The target is a TOBE domain-containing protein from Streptomyces.

Target sequence: MKVAPDARVIAAGDLNDTHVGERFSYENAEGVAFHARIAFVEVRHDLVNVTLDGVVHEGNSVVLGLRPEEELHFTP

Starting nanobody, numbered sequentially along the chain: EVQLVESGGGVVQPGGSLRLSCAASGFTLPILSMYWYRQAAGIERELIASITDGGDTDYVDSVKGRFTISRDNSENTMYLQMNSLRAEDTGLYYCTALSPISPKYGESVYVFYWGQGTLVTVSS

Predicted structure:
Amino acid sequence: MKVAPDARVIAAGDLNDTHVGERFSYENAEGVAFHARIAFVEVRHDLVNVTLDGVVHEGNSVVLGLRPEEELHFTP
Amino acid sequence: EVQLVESGGGVVQPGGSLRLSCAASGFTLPILSMYWYRQAAGIERELIASITDGGDTDYVDSVKGRFTISRDNSENTMYLQMNSLRAEDTGLYYCTALSPISPKYGESVYVFYWGQGTLVTVSS
Repeated sequence: MKVAPDARVIAAGDLNDTHVGERFSYENAEGVAFHARIAFVEVRHDLVNVTLDGVVHEGNSVVLGLRPEEELHFTP
Repeated sequence: EVQLVESGGGVVQPGGSLRLSCAASGFTLPILSMYWYRQAAGIERELIASITDGGDTDYVDSVKGRFTISRDNSENTMYLQMNSLRAEDTGLYYCTALSPISPKYGESVYVFYWGQGTLVTVSS
């Protein structure tokens, strides 16, 4: 059985509703890695807000704020 | 404890005006963006207005020209001036805010906070 290559790379600015529910990886400038599913995407001006499915802090949704050029790695 | 508390809702005739306020407290890190959402009965919540910490605003088309969002960063308060109100503006209005979770993560991880809502009824 052959395993397909793992990741496709999408710029945050190219995100839309078709990516909701997909799993991704992202590493910020501080070296912190995120592995999550997209619950919601909001593209505004020069900021992309990605809400992380099932990730909460003190009962509130956690959001990644990304520049449009930042890259997310999607895994099957 | 972080809190967002809305006020200023009420009953008004079509064509009337209301001003909503949202008082933010308990934030230890800056509030970046603040938003007004509304929810009519049986409908999903709708983003209607936003304002950044730099004062840049945006609106959904249905409220453009009638609603004005503003904020006072020194008081951690946001306002929504609603003019020329219509029956379809009836709903529960929520204050929301986006703020960093921790300095450790820099500016890339936020928490999206919600208030309890204030009811606006526009009745002919």

All structures and binding effects here are computed predictions, and experiments might show otherwise.

Round 1 makes V109->I and F112->L in the binder's CDR3. V109 rests against target F34, while F112 forms a backbone hydrogen bond with target S61. Predicted affinity is about the same, so the starting nanobody remains the parent sequence. The variant cannot be placed reliably on the target, though keeping both side chains hydrophobic may explain the tolerance.

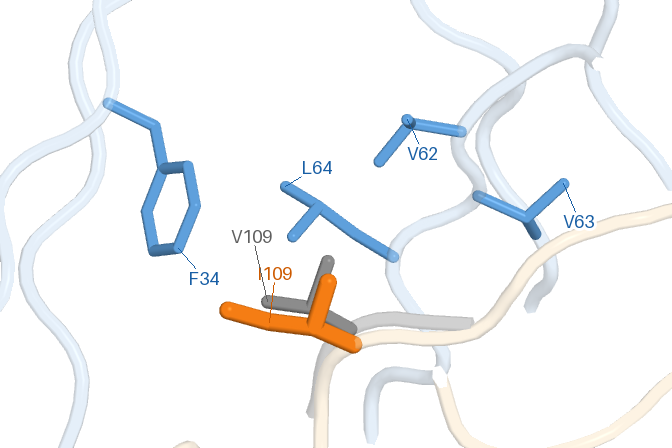
Binder V109->I, with the old side chain in gray, the new one in orange, and target F34, V62, V63 and L64 in blue. Here and below, any dashes link polar atoms that lie close in one sampled model; some don't hold up in repeat predictions, and the text doesn't count them.

Round 2 combines G106->Y, Y110->I and F112->A. Binder G106 grazes target E30, Y110 lies against target V63 and G65, and the backbones of Y110 and F112 pair with target V63 and S61, respectively. Predicted binding hardly changes, and the parent sequence stays. Both backbone bonds survive, suggesting that neither needs an aromatic side chain. Binder Y106 finds no steady partner, L98 leaves target V63, and Y105 loses its backbone hydrogen bond to target N28.

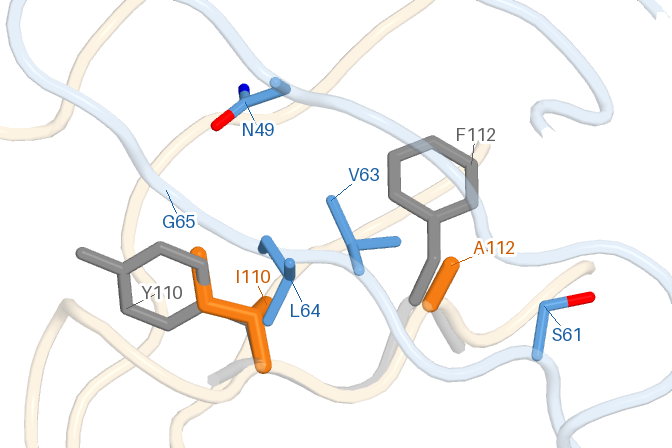
Binder Y110->I and F112->A beside target S61, V63 and G65.

In round 3, V109->Y adds a ring at the contact with target F34, and Y110->F removes the hydroxyl from the residue covering target V63 and G65. The pair is predicted to impair binding and is dropped. No dependable pose emerges, so crowding by the larger binder residue 109 is only a possible cause.

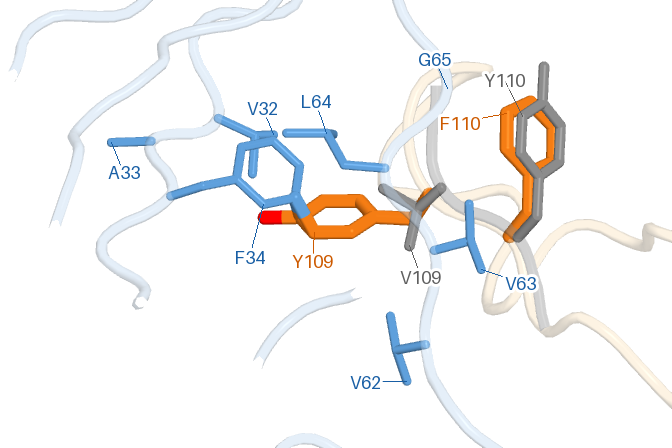
Binder V109->Y and Y110->F near target F34, V63 and G65.

Round 4 tries L98->Y, S108->E and Y113->E. Binder L98 touches target V63, S108 pairs backbones with target G65, and Y113 leans on target N60. Predicted affinity falls, and the parent sequence is retained. The new contacts are uncertain, but placing carboxylates beside uncharged target residues could cost hydration without supplying a salt bridge.

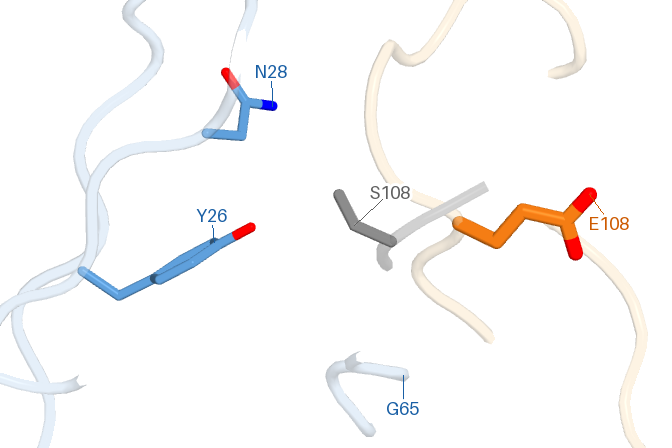
Binder S108->E with target Y26, N28 and G65.

Round 5 brings L98->W, G106->P, E107->A and Y110->W. Binder L98 and Y110 both contact target V63, whereas G106 only brushes target E30 and E107 has no lasting partner. The set is predicted to impair binding and is discarded. With no trustworthy pose, the cause stays open: the tryptophans may compete for room around target V63, or proline may restrict the loop.

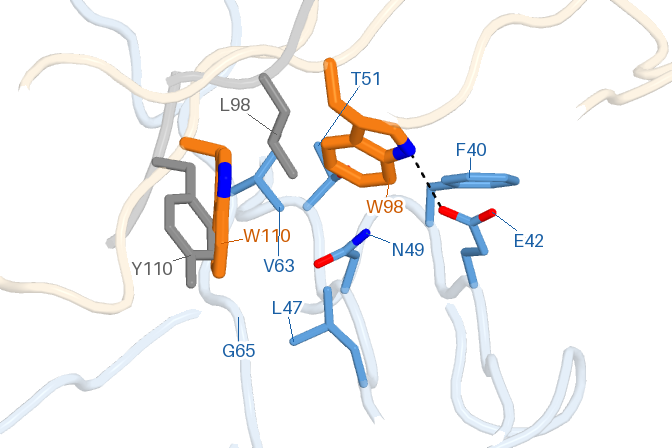
Binder L98->W and Y110->W among target F40, E42, N49, V63 and G65.

Round 6 joins S50->F in CDR2 to Y110->L and Y113->Q in CDR3. Binder S50 hydrogen-bonds to target R44, Y110 covers target V63 and G65, and Y113 meets target N60. Predicted affinity falls, so none is kept. The binding geometry is unresolved, although phenylalanine cannot reproduce the serine's side-chain hydrogen bond and glutamine lacks the tyrosine's flat surface. Either loss could contribute.

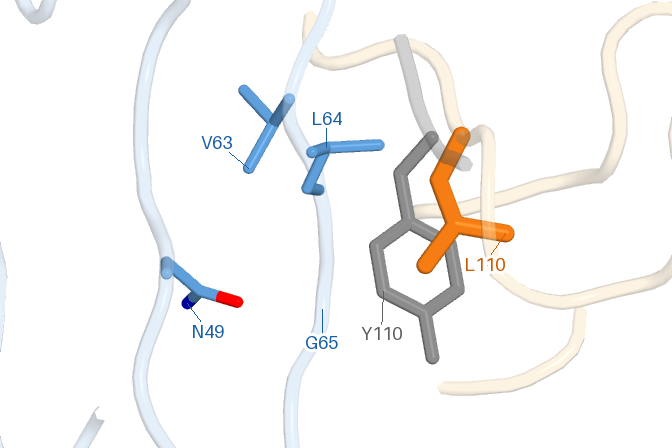
Binder Y110->L next to target N49, V63, L64 and G65.

The substitutions in round 7 are I101->P, at a contact with target H57, and S108->L, at the backbone pairing with target G65. Together they are predicted to impair binding, and the parent sequence stands. The model settles on no clear arrangement. Proline removes a backbone NH and may distort CDR3, but its effect cannot be separated from the leucine's.

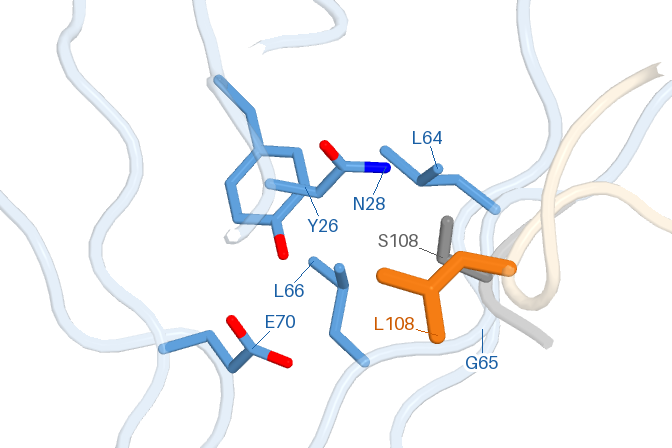
Binder S108->L near target Y26, N28, L64, G65 and L66.

Round 8 tests I101->L, G106->Y and V111->I. Binder I101 and V111 both touch target H57, V111 also meets target N60, and G106 skims target E30. Predicted affinity holds roughly level, leaving the parent sequence in place. The new residues preserve these contacts and I111 also reaches target V62, while binder Y105 loses its bond to target N28. The patch around target H57 seems to accept similar aliphatic shapes.

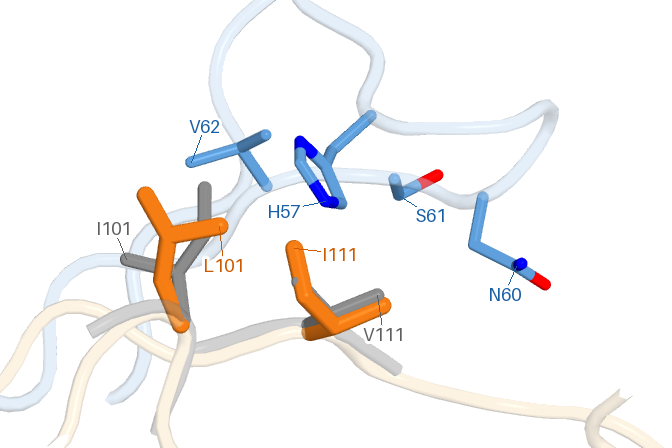
Binder I101->L and V111->I with target H57, N60, S61 and V62.

Round 9 introduces D58->Y, Y105->V and V109->W. Binder D58, in CDR2, lightly touches target R44, Y105 makes a backbone hydrogen bond to target N28, and V109 sits against target F34. The result is a fall in predicted affinity, and the variant is set aside. Its contacts cannot be assigned, but as in round 3, an aromatic ring at binder position 109 may be too bulky.

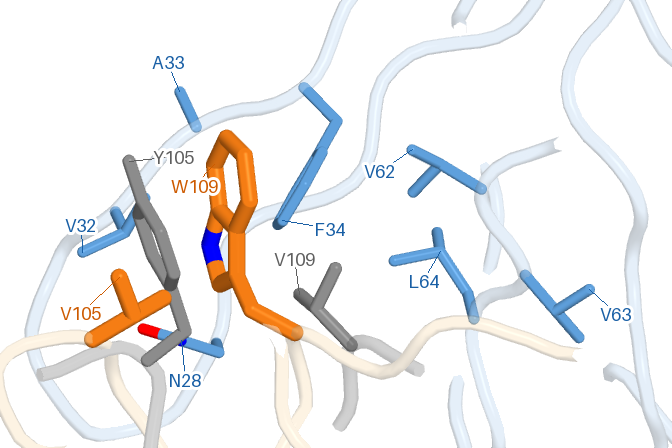
Binder Y105->V and V109->W beside target N28, V32, F34 and L64.

Round 10 pairs I101->L, at the contact with target H57, with Y110->S, which removes the ring lying over target V63 and G65. Predicted affinity rises sharply, and this variant becomes the parent sequence. Binder L101 still meets target H57, and S110 keeps the backbone bond to target V63 without the ring's packing. The bond from binder Y105 to target N28 disappears.

These contacts alone do not explain the gain. Because I101->L also appears in the neutral round 8, serine is the likelier contributor, perhaps letting the backbones fit together more comfortably, but neither substitution is tested alone.

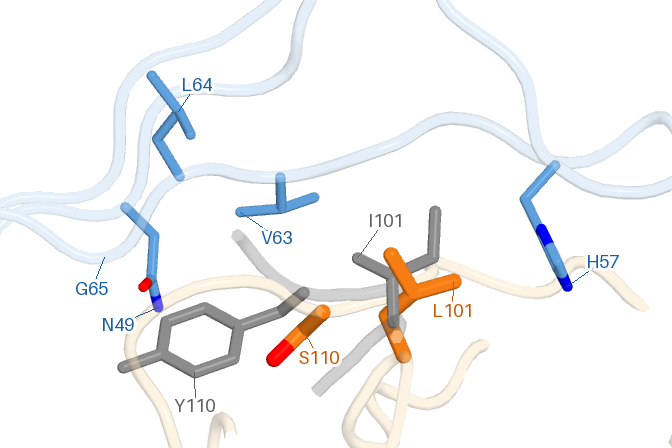
Binder I101->L and Y110->S with target H57, V63 and G65.

Round 11 applies Y35->N, T52->W, L101->S and V109->L. In the new parent sequence, Y35 in CDR1 rests on target E42 and hydrogen-bonds to it, and T52 in CDR2 grazes target R44. Binder L101 contacts target H57, and V109 now only brushes target V62, V63 and L64. The combination is predicted to impair binding severely and is dropped. No reliable pose is available, so lost packing at binder position 101 and added bulk at 52 are just two plausible causes.

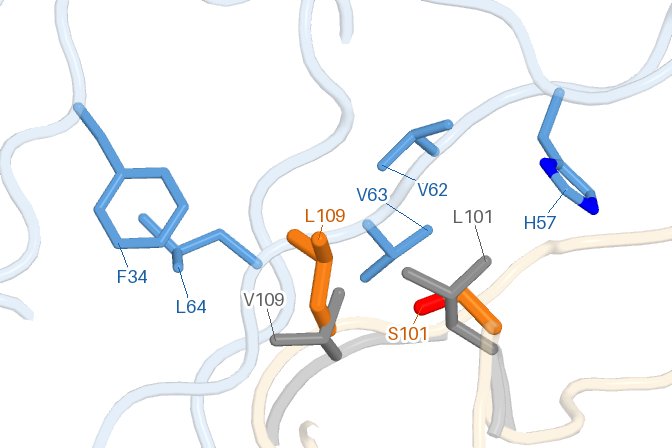
Binder L101->S and V109->L near target F34, H57, V62 and L64.

Round 12 makes V111->N and F112->N. Binder V111 nestles against target H57 and N60, and F112 pairs with the backbone of target S61. Predicted affinity falls steeply, and the parent sequence is unchanged. Binder N112 keeps the backbone bond, while N111 holds on to target N60 but loses H57. Since isoleucine preserves that contact in round 8, position 111 probably needs a hydrophobic side chain, though a polar residue at 112 may share the blame.

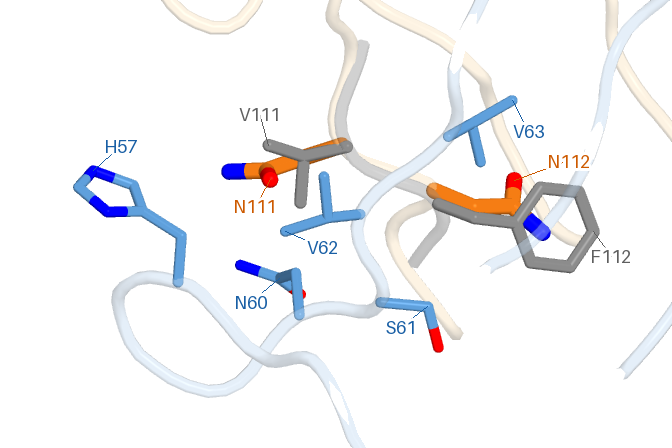
Binder V111->N and F112->N beside target H57, N60 and S61.

Round 13 combines Y35->N, T52->E and S110->V. Binder Y35 hydrogen-bonds to target E42, T52 lies at the edge of target R44, and S110 pairs backbones with target V63. These substitutions are predicted to improve binding, and all enter the parent sequence.

Binder N35 now hydrogen-bonds to target R44, and V110 adds side-chain contact with target V63, while E52 has no steady partner. Elsewhere, binder Y37 settles against target E42 and hydrogen-bonds to R44, and binder Y105 regains its bond to target N28. The gain may come from this rearranged polar network, from valine's compact, strand-favoring shape, or from both.

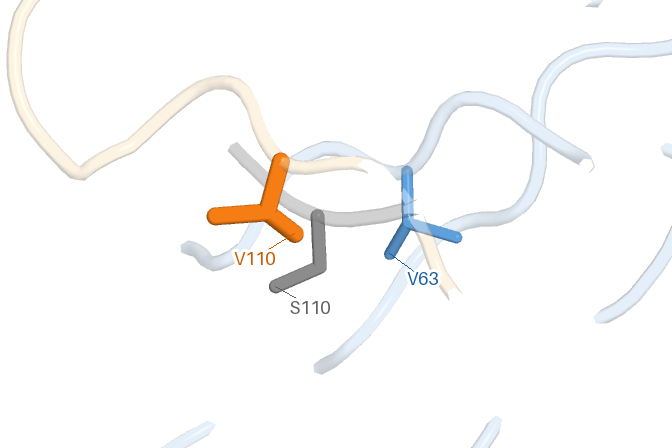
Binder S110->V with target V63.

Round 14 makes S33->I and S108->L along with the reversals N35->Y and V110->S. In CDR1, S33 grazes target R44 and N35 hydrogen-bonds to it. In CDR3, S108 pairs with the backbone of target G65, and V110 meets target V63 through both backbone and side chain. Predicted affinity rises, making this the parent sequence.

Binder L108 keeps its backbone bond and tucks against target F34 and L64, while S110 retains only its backbone pairing. Binder I33 lies along target R44, which also gains a hydrogen bond from binder S50, plus packing and a salt bridge from binder E52. Binder Y35 returns to target E42 as binder Y37 loses its contacts. Added hydrophobic burial and a better-enclosed arginine plausibly explain the gain. The contrast with round 7 suggests that the outcome of S108->L depends on the residues accompanying it.

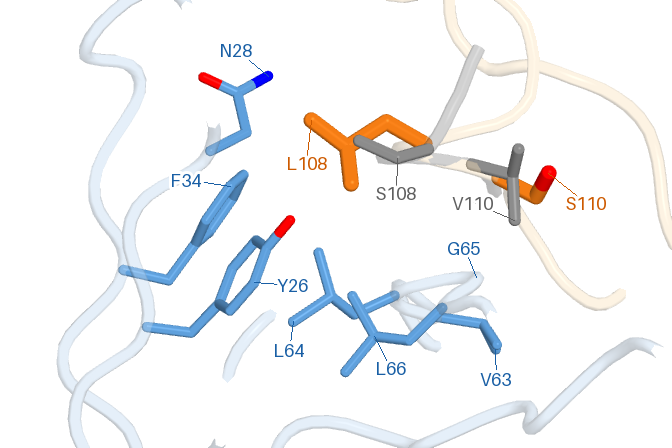
Binder S108->L and V110->S among target F34, V63, L64 and G65.

Round 15 tries Y35->N and Y113->Q, replacing the tyrosines that contact target E42 and N60, respectively. A large fall in predicted affinity follows, and neither is kept. The pose is too uncertain to interpret. Y35->N is part of a gain in round 13, whereas every variant replacing Y113 fares worse, so suspicion leans toward binder position 113. However, the surroundings of position 35 have also changed since then.

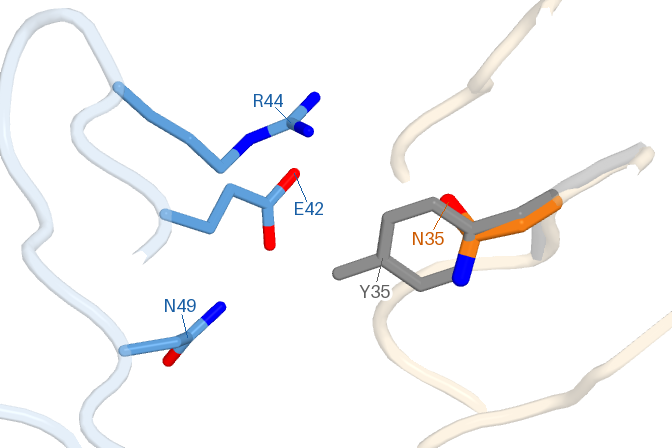
Binder Y35->N, laid onto the parent sequence's pose, with target E42, R44 and N49.

Round 16 tests Y35->Q, E52->W, L108->A and F112->N. Binder Y35 bonds to target E42, E52 forms the salt bridge with target R44, L108 contacts target F34 and L64, and F112 pairs with target S61. The set is predicted to impair binding greatly, and the parent sequence stays. No credible pose shows why, but tryptophan cannot form the salt bridge and alanine offers far less hydrophobic surface than leucine, so several losses may add up.

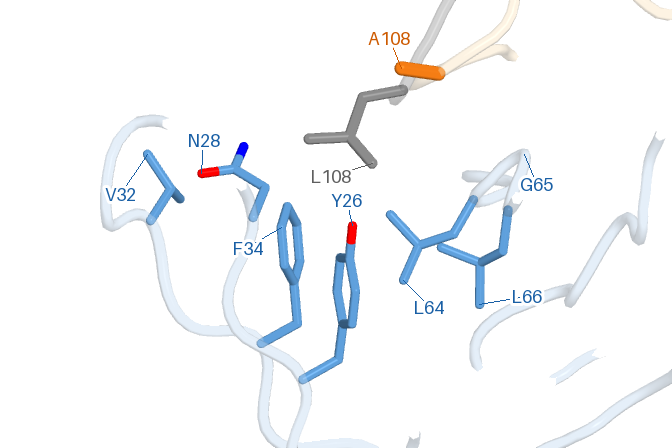
Binder L108->A near target Y26, V32, F34, L64 and G65.

The best design overall comes from round 14 and differs from the start by S33->I, T52->E, I101->L, S108->L and Y110->S. Its interface is modelled with confidence, and it is predicted to bind far better than the starting nanobody.

Final sequence: EVQLVESGGGVVQPGGSLRLSCAASGFTLPILIMYWYRQAAGIERELIASIEDGGDTDYVDSVKGRFTISRDNSENTMYLQMNSLRAEDTGLYYCTALSPLSPKYGELVSVFYWGQGTLVTVSS

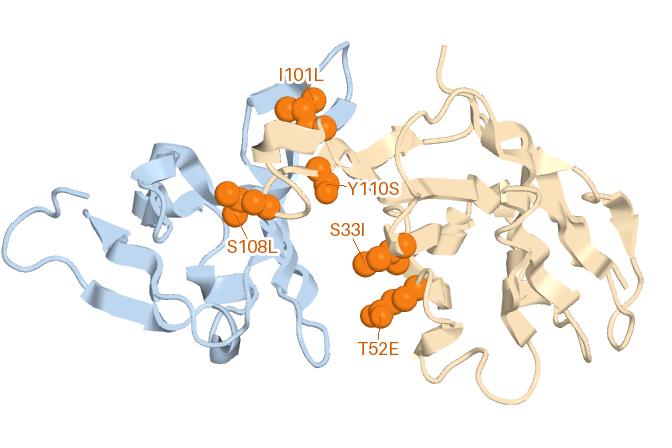
The whole final complex, with the target in pale blue, the binder in pale orange and side chains that differ from the start as orange spheres.

The predictions favor a binder whose CDR3 runs along a target strand, with the backbones of binder positions 108, 110 and 112 bonding to target G65, V63 and S61. Position 110 does best with a small side chain, serine or valine. Around this pairing, the preferred binder residues are aliphatic: L108 against target F34 and L64, V109 against F34, L98 against V63, and L101 and V111 against H57. Binder Y105 and Y113 add aromatic contacts with target V32 and N60. At the charged patch, the predictions favor binder Y35 on target E42, and a hydrophobic I33, a hydrogen-bonding S50 and an acidic E52 around target R44.

They disfavor aromatic residues at binder positions 98 and 109, proline or serine at 101, asparagines at 111 and 112, tryptophan at 52, and replacement of Y113. Every round changes several residues together, so each of these preferences is an inference from combinations.